# Side-chain replacements in an antibody Fv directed at TusB/DsrH

A surface that mixes aromatic and aliphatic side chains with lysines and exposed backbone poses a double problem: a binder has to cover the nonpolar patches without burying polar groups that lack a partner. The site considered here is such a surface, on the sulfur relay protein TusB/DsrH from Pasteurellaceae.

Target sequence: MLYTLSKAQYDLNELTPILAQITENDALVLWQDGVLLAVKYPQLFTKISHLFILTNDIEARGLSPLFKSITLTEFVKITETFYPQVAL

Starting antibody Fv: VH: QVQLVQSGAEVKKPGSSVKVSCKASGYTFNNYAISWVRQAPGQGLEWMGRILISFGITNYAQKFQGRVTITADKSTSTAYMELSSLRSEDTAVYYCARQPPYYNTDDNEEYWGQGTTVTVSS VL: QSVLTQPPSASGTPGQRVTISCSGSSSILEFYDWNWYQQLPGTAPKLLIYDNNKRPRGVPDRFSGSKSGTSASLAISGLQSEDEADYYCAATPNNGTSEVFGGGIKLTVL

All structures and binding effects come from computational prediction, and none is measured. Numbering is sequential along each chain and follows no antibody scheme. Each design is made from, and compared with, the best so far, called the working design.

## Light-chain N95S

One would expect the N95S variant to bind the target more weakly than the starting design. In CDR-L3, Asn95 hydrogen-bonds to the backbone of target Phe45 and Ile48, pairs its own backbone with that of Ser49, and rests against Ser49 and Phe67. The variant cannot be placed reliably, but serine is plausibly too short to reach the same backbone groups. Asn95 stays.

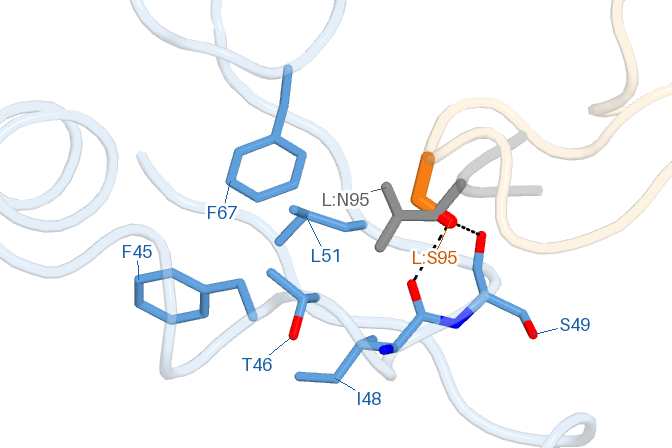
Light-chain N95S is shown near target Phe45, Ile48, Ser49 and Phe67, with the old side chain gray, the new one orange and target residues blue. In every panel, a dashed line is a polar contact in that particular model; a bond that most other predictions lack is treated as absent in the text.

## Heavy-chain Y102L

The Y102L variant's predicted grip on the target is no tighter or looser than before. Tyr102 in CDR-H3 lies against target Thr46, Leu66 and Phe67, whereas leucine reaches only Phe67. The wider coverage of the aromatic ring therefore seems to add little. The replacement is not carried forward.

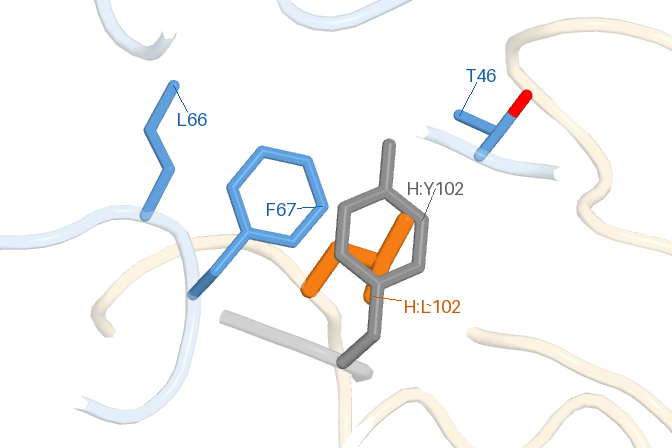
Heavy-chain Y102L is shown with target Thr46, Leu66 and Phe67.

## Heavy-chain I57L/light-chain E30Y

With I57L/E30Y in place, the binder is predicted to underperform the working design. Ile57 in CDR-H2 contacts target Thr46 and Lys47, and Glu30 in CDR-L1 forms a salt bridge with target Lys77. No dependable binding geometry emerges for the variant. The lost charge or the altered branching could be responsible, but the two cannot be separated, and neither replacement is kept.

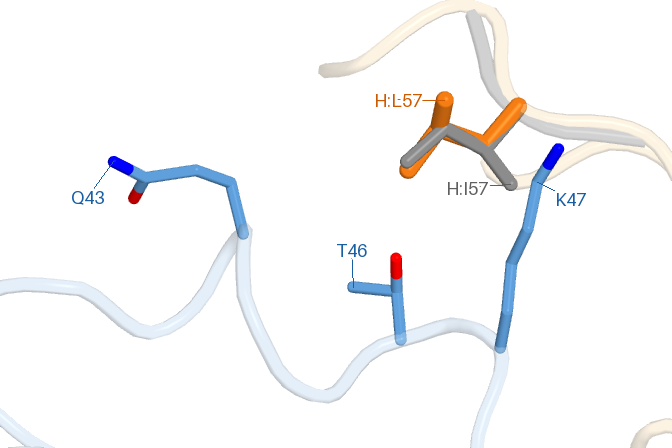
Heavy-chain I57L is laid onto the earlier design's pose, beside target Gln43, Thr46 and Lys47.

## Light-chain I28R

One would expect the I28R variant to bind about as tightly as the working design. Ile28 in CDR-L1 leans on target Phe82, and arginine does likewise. Its aliphatic stem probably stands in for isoleucine, while its charge finds no steady partner. The working design is unchanged.

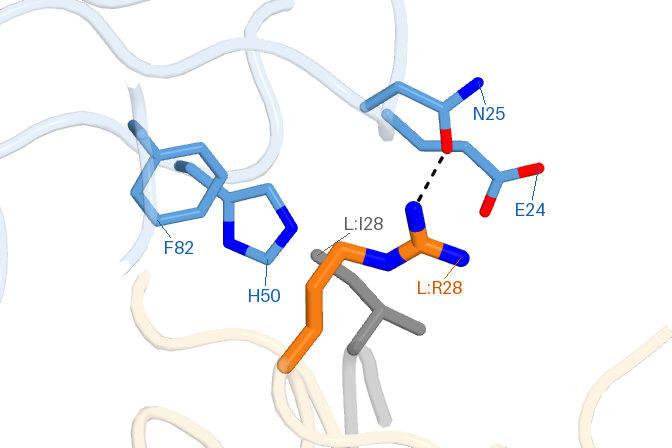
Light-chain I28R is shown with target Glu24, Asn25, His50 and Phe82.

## Light-chain T97S

The T97S variant's computed grip is far looser than before. Thr97 in CDR-L3 sits against target Lys47 and Ser49 and hydrogen-bonds to Ser49, while the variant's placement is uncertain. Serine keeps the hydroxyl, so the loss suggests that threonine's methyl group matters, either by filling space or by orienting that hydroxyl. Thr97 is retained.

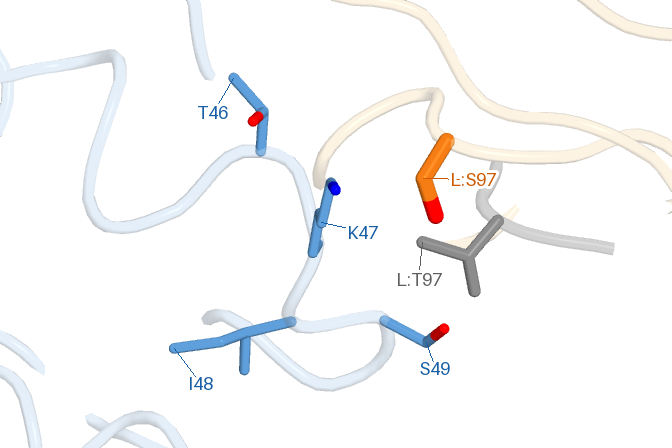
Light-chain T97S appears beside target Thr46, Lys47, Ile48 and Ser49.

## Light-chain D51T

With D51T in place, the modelled binder appears to match the working design. Asp51 in CDR-L2 forms a salt bridge with target Lys68, whereas threonine makes no lasting contact. Heavy-chain Tyr103 shifts its packing from target Leu66 to Phe67 and Lys68, and light-chain Asn95 loses its packing against target Ser49. The salt bridge seems dispensable, perhaps because light-chain Asp33 pairs with the same lysine. The replacement is not adopted.

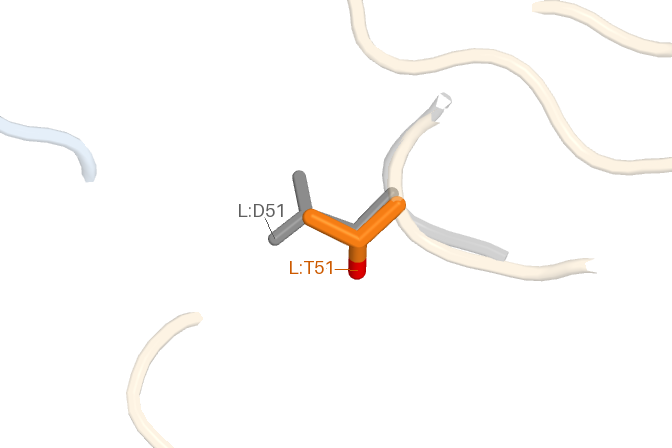
Light-chain D51T is shown with the old binder laid onto the new pose and no target residue near enough to draw.

## Light-chain N95L

The N95L variant would be expected to bind more weakly than the working design. Leucine is close to asparagine in size but lacks the amide suited to the backbone of target Phe45 and Ile48, and the variant has no well-defined position on the target. Since serine also falls short, this site probably needs both reach and hydrogen bonding. Asn95 again stays.

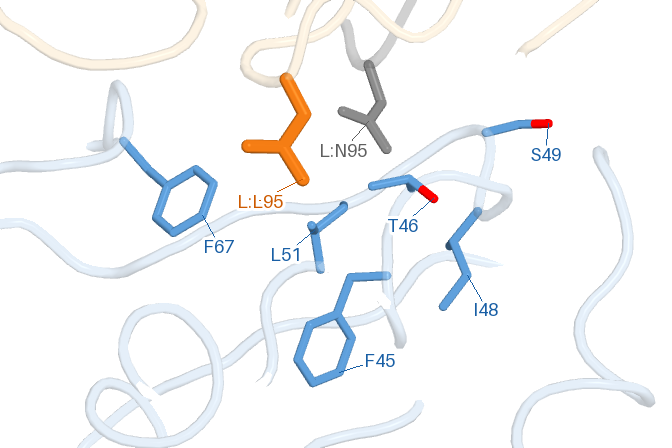
Light-chain N95L is shown among target Phe45, Ile48, Ser49, Leu51 and Phe67.

## Light-chain I28L

The I28L variant's predicted grip is tighter than before. Leucine rests on target Phe82, as isoleucine and arginine do, so the contacts alone do not explain the gain. Moving the branch point away from the backbone may let the side chain fit the ring more comfortably. I28L enters the working design.

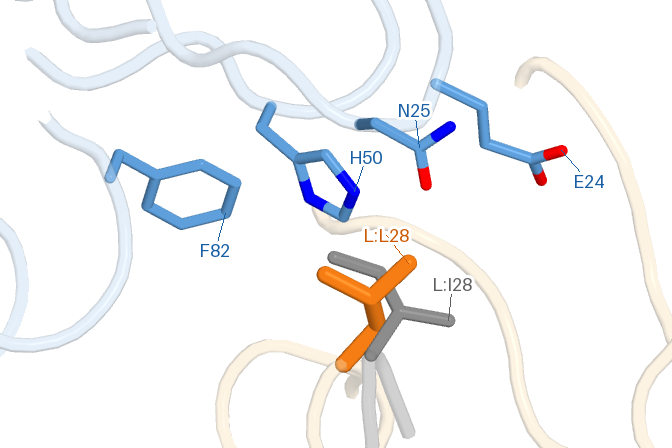
Light-chain I28L appears with target Glu24, Asn25, His50 and Phe82.

## Light-chain F31N

With F31N in place, the binder is predicted to underperform the working design by a wide margin. Phe31 in CDR-L1 covers a largely nonpolar patch formed by target Phe52, Lys77, Ile78, Thr81 and Phe82. The variant yields no trustworthy complex, but a small polar amide is presumably a poor substitute for a ring spanning these side chains. Phe31 is kept.

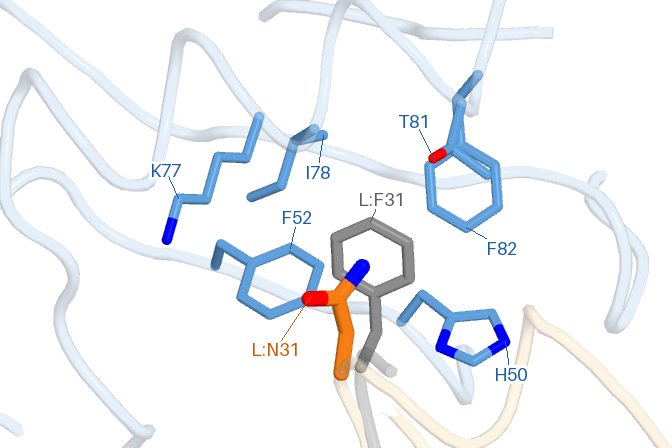
Light-chain F31N is laid onto the earlier design's pose, near target Phe52, Lys77, Ile78, Thr81 and Phe82.

## Light-chain T97P

One would expect the T97P variant to bind more weakly than the working design. Threonine's packing on target Lys47 and Ser49 and its hydrogen bond to Ser49 give way to glancing contact with Thr46 and Ser49. Light-chain Asn95 also stops packing against target Ser49. Together with the larger loss for serine, this suggests that the position benefits from both nonpolar bulk and a hydroxyl. Thr97 remains.

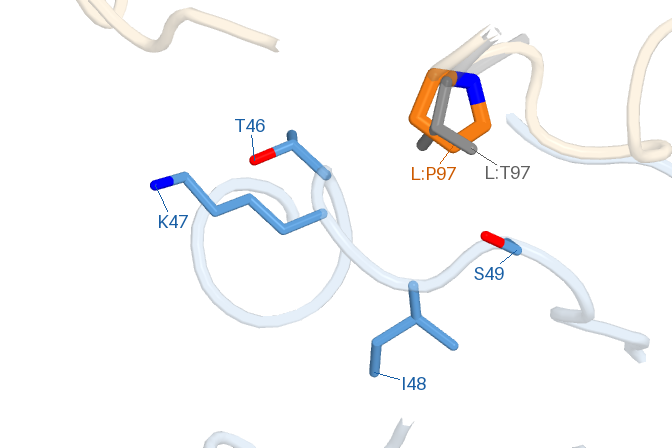
Light-chain T97P is shown with target Thr46, Lys47, Ile48 and Ser49.

## Light-chain P93K

The P93K variant's modelled grip is much looser than before. Pro93 in CDR-L3 touches target Ser49, and where the lysine variant would sit is unclear. So large a loss from a modest contact suggests that proline shapes the loop carrying light-chain Asn95 and Thr97, although a long charged side chain may also simply fit badly. Pro93 is retained.

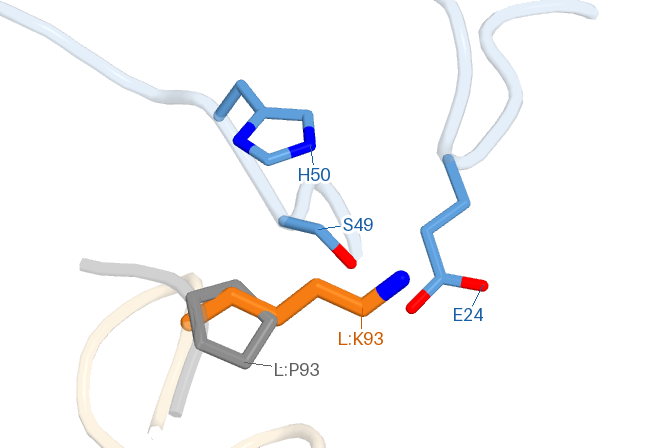
Light-chain P93K is laid onto the earlier design's pose, beside target Glu24, Ser49 and His50.

## Light-chain N94Y

With N94Y in place, the binder is predicted to outbind the working design. Asn94 in CDR-L3 hydrogen-bonds to the backbone of target Leu51 and contacts Phe52 and Lys68. Tyrosine gives up that bond but keeps both packing partners, while heavy-chain Tyr102 loses contact with target Phe67. A broad ring against target Phe52 and the stem of Lys68 plausibly outweighs these losses. N94Y is carried forward.

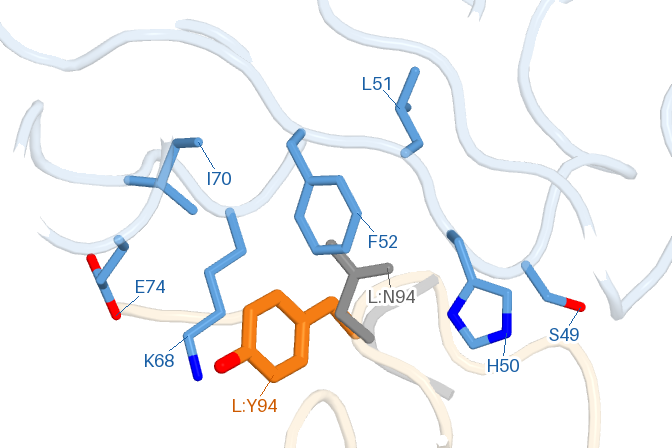
Light-chain N94Y is shown among target Leu51, Phe52, Lys68, Ile70 and Glu74.

## Light-chain E99L

One would expect the E99L variant to bind about as tightly as the working design. Neither glutamate nor leucine at this CDR-L3 position makes a persistent contact with the target, which probably explains why removing the charge matters so little. Glu99 stays.

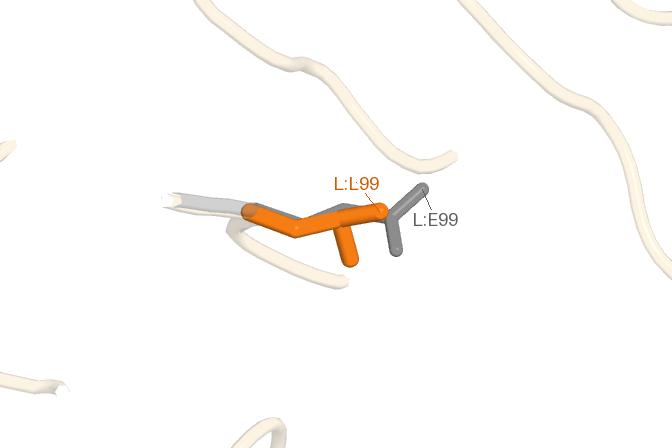
Light-chain E99L is shown with no target residue close enough to draw.

## Heavy-chain Y102F/light-chain D33L

The Y102F/D33L variant's computed grip is tighter than before. Heavy-chain Phe102 contacts target Leu66 just as the tyrosine does. In CDR-L1, the salt bridge from Asp33 to target Lys68 becomes a packing contact from Leu33, presumably along the lysine's hydrocarbon stem.

The wider interface also shifts. Heavy-chain Asn108 gains a hydrogen bond to target Lys68, heavy-chain Tyr103 reaches target Ser64, and light-chain Leu28 reaches target Glu24. Heavy-chain Leu52 and Phe55 lose contact with target Thr46, as does heavy-chain Ile57 with target Lys47. Neither replacement can be credited alone, and both join the working design.

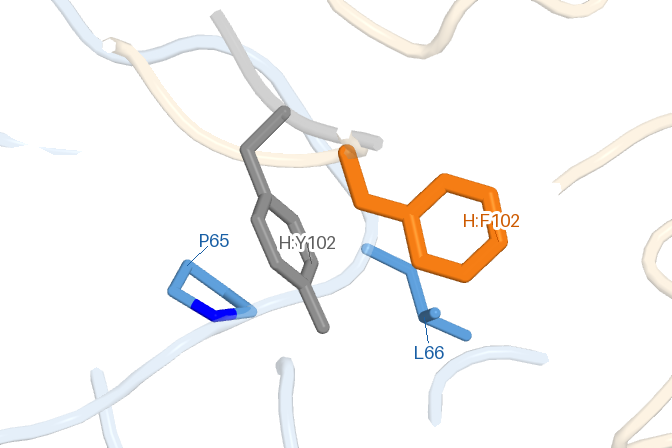
Heavy-chain Y102F is shown near target Pro65 and Leu66, with the old binder laid onto the new pose.

## Heavy-chain F55Y

With F55Y in place, the modelled binder appears to match the working design. Either ring at this CDR-H2 position lies against target Pro42 and Leu66, and the added hydroxyl gains no partner. The hydrogen bond from heavy-chain Asn108 to target Lys68 disappears without evident cost. Phe55 is kept.

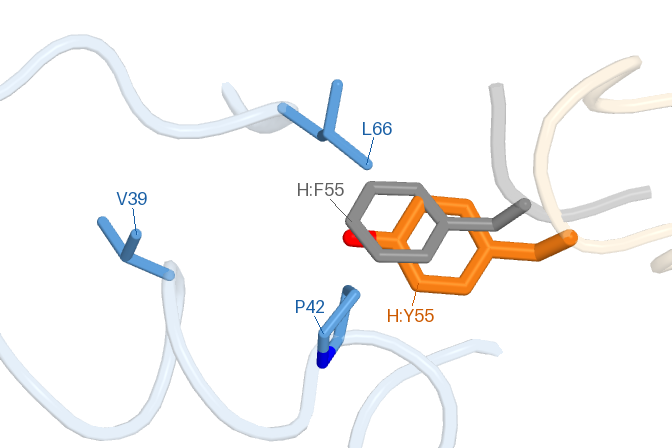
Heavy-chain F55Y appears beside target Val39, Pro42 and Leu66.

## Light-chain Y94L

The Y94L variant would be expected to bind more weakly than the working design. By this stage Tyr94 contacts target Phe52, Lys68, Ser69 and Ile70, pairs its backbone with that of Lys68, and hydrogen-bonds to Glu74. Leucine keeps only the packing with Phe52 and Lys68. The contacts of heavy-chain Tyr103, heavy-chain Asn108 and light-chain Leu28 with target Ser64, Lys68 and Glu24, respectively, are also lost. Tyrosine's length and hydroxyl seem to offer more than hydrophobicity alone, and Tyr94 remains.

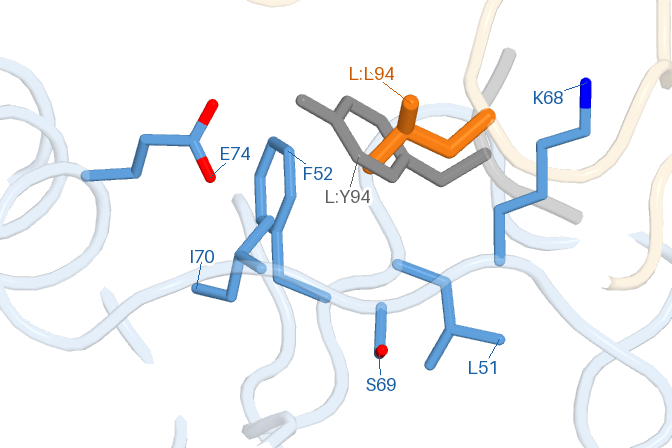
Light-chain Y94L is shown with target Phe52, Lys68, Ser69, Ile70 and Glu74.

## Heavy-chain I57T

The I57T variant's predicted grip is tighter than before. In the working design Ile57 touches target Gln43, whereas threonine hydrogen-bonds to target Thr46 and sits against Thr46 and Lys47. Heavy-chain Leu52 and Phe55 regain target Thr46, and Phe55 also regains target Gln43. In exchange, heavy-chain Phe102, Tyr103 and Asn108 lose their respective contacts with target Leu66, Ser64 and Lys68. A smaller branched side chain bearing a hydroxyl probably lets CDR-H2 settle around target Thr46. I57T is adopted.

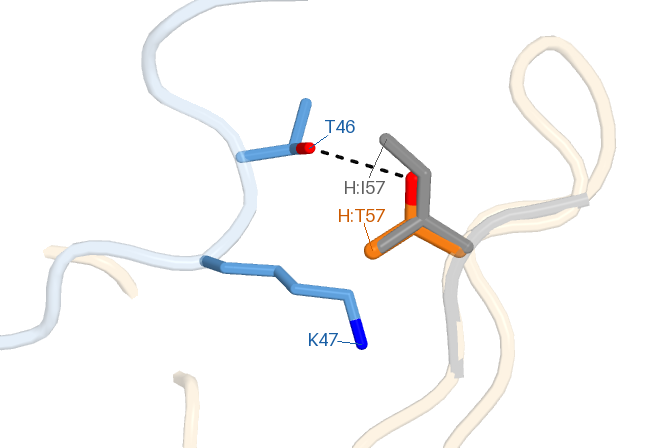
Heavy-chain I57T is shown beside target Thr46 and Lys47, with the old binder laid onto the new pose.

## Heavy-chain I57T/Y102F with light-chain I28L/D33L/N94Y

The best design overall combines these replacements. It is predicted to bind far more tightly than the starting design, and its interface is modelled with confidence.

Final sequence: VH: QVQLVQSGAEVKKPGSSVKVSCKASGYTFNNYAISWVRQAPGQGLEWMGRILISFGTTNYAQKFQGRVTITADKSTSTAYMELSSLRSEDTAVYYCARQPPFYNTDDNEEYWGQGTTVTVSS VL: QSVLTQPPSASGTPGQRVTISCSGSSSLLEFYLWNWYQQLPGTAPKLLIYDNNKRPRGVPDRFSGSKSGTSASLAISGLQSEDEADYYCAATPYNGTSEVFGGGIKLTVL

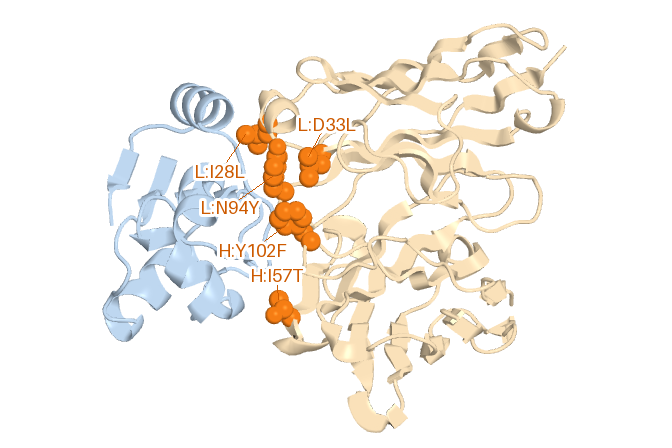
The whole final complex is shown with the target pale blue, the binder pale orange and the side chains that differ from the start as orange spheres.

## What the target wants from a binder

The predictions favor an interface carried largely by the light-chain loops. In CDR-L1, they favor a large nonpolar side chain, Phe31, over target Ile78, Thr81 and Phe82, with Leu28 alongside on Phe82. In CDR-L3, they favor Pro93 beside target Ser49, the amide of Asn95 at the backbone of target Phe45 and Ile48, and both the methyl and hydroxyl of Thr97 at target Ser49. Light-chain position 94 does best with tyrosine, which covers target Phe52 and Ile70 and can hydrogen-bond to Glu74.

At heavy-chain position 57 the predictions favor threonine, a small hydrogen-bonding partner for target Thr46. Heavy-chain Phe102 and light-chain Leu33 are favored as a pair, with their separate shares unknown. Heavy-chain positions 55 and 102 and light-chain positions 51 and 99 tolerate the replacements tried, and neither starting salt bridge to target Lys68 seems essential while the other remains.

The changes most to be avoided, by prediction, are all in the light-chain loops: a small polar residue in place of Phe31, lysine in place of Pro93, and serine in place of Thr97. Smaller but clear predicted losses in those loops follow from removing the amide of Asn95, placing proline at 97, or shortening Tyr94 to leucine.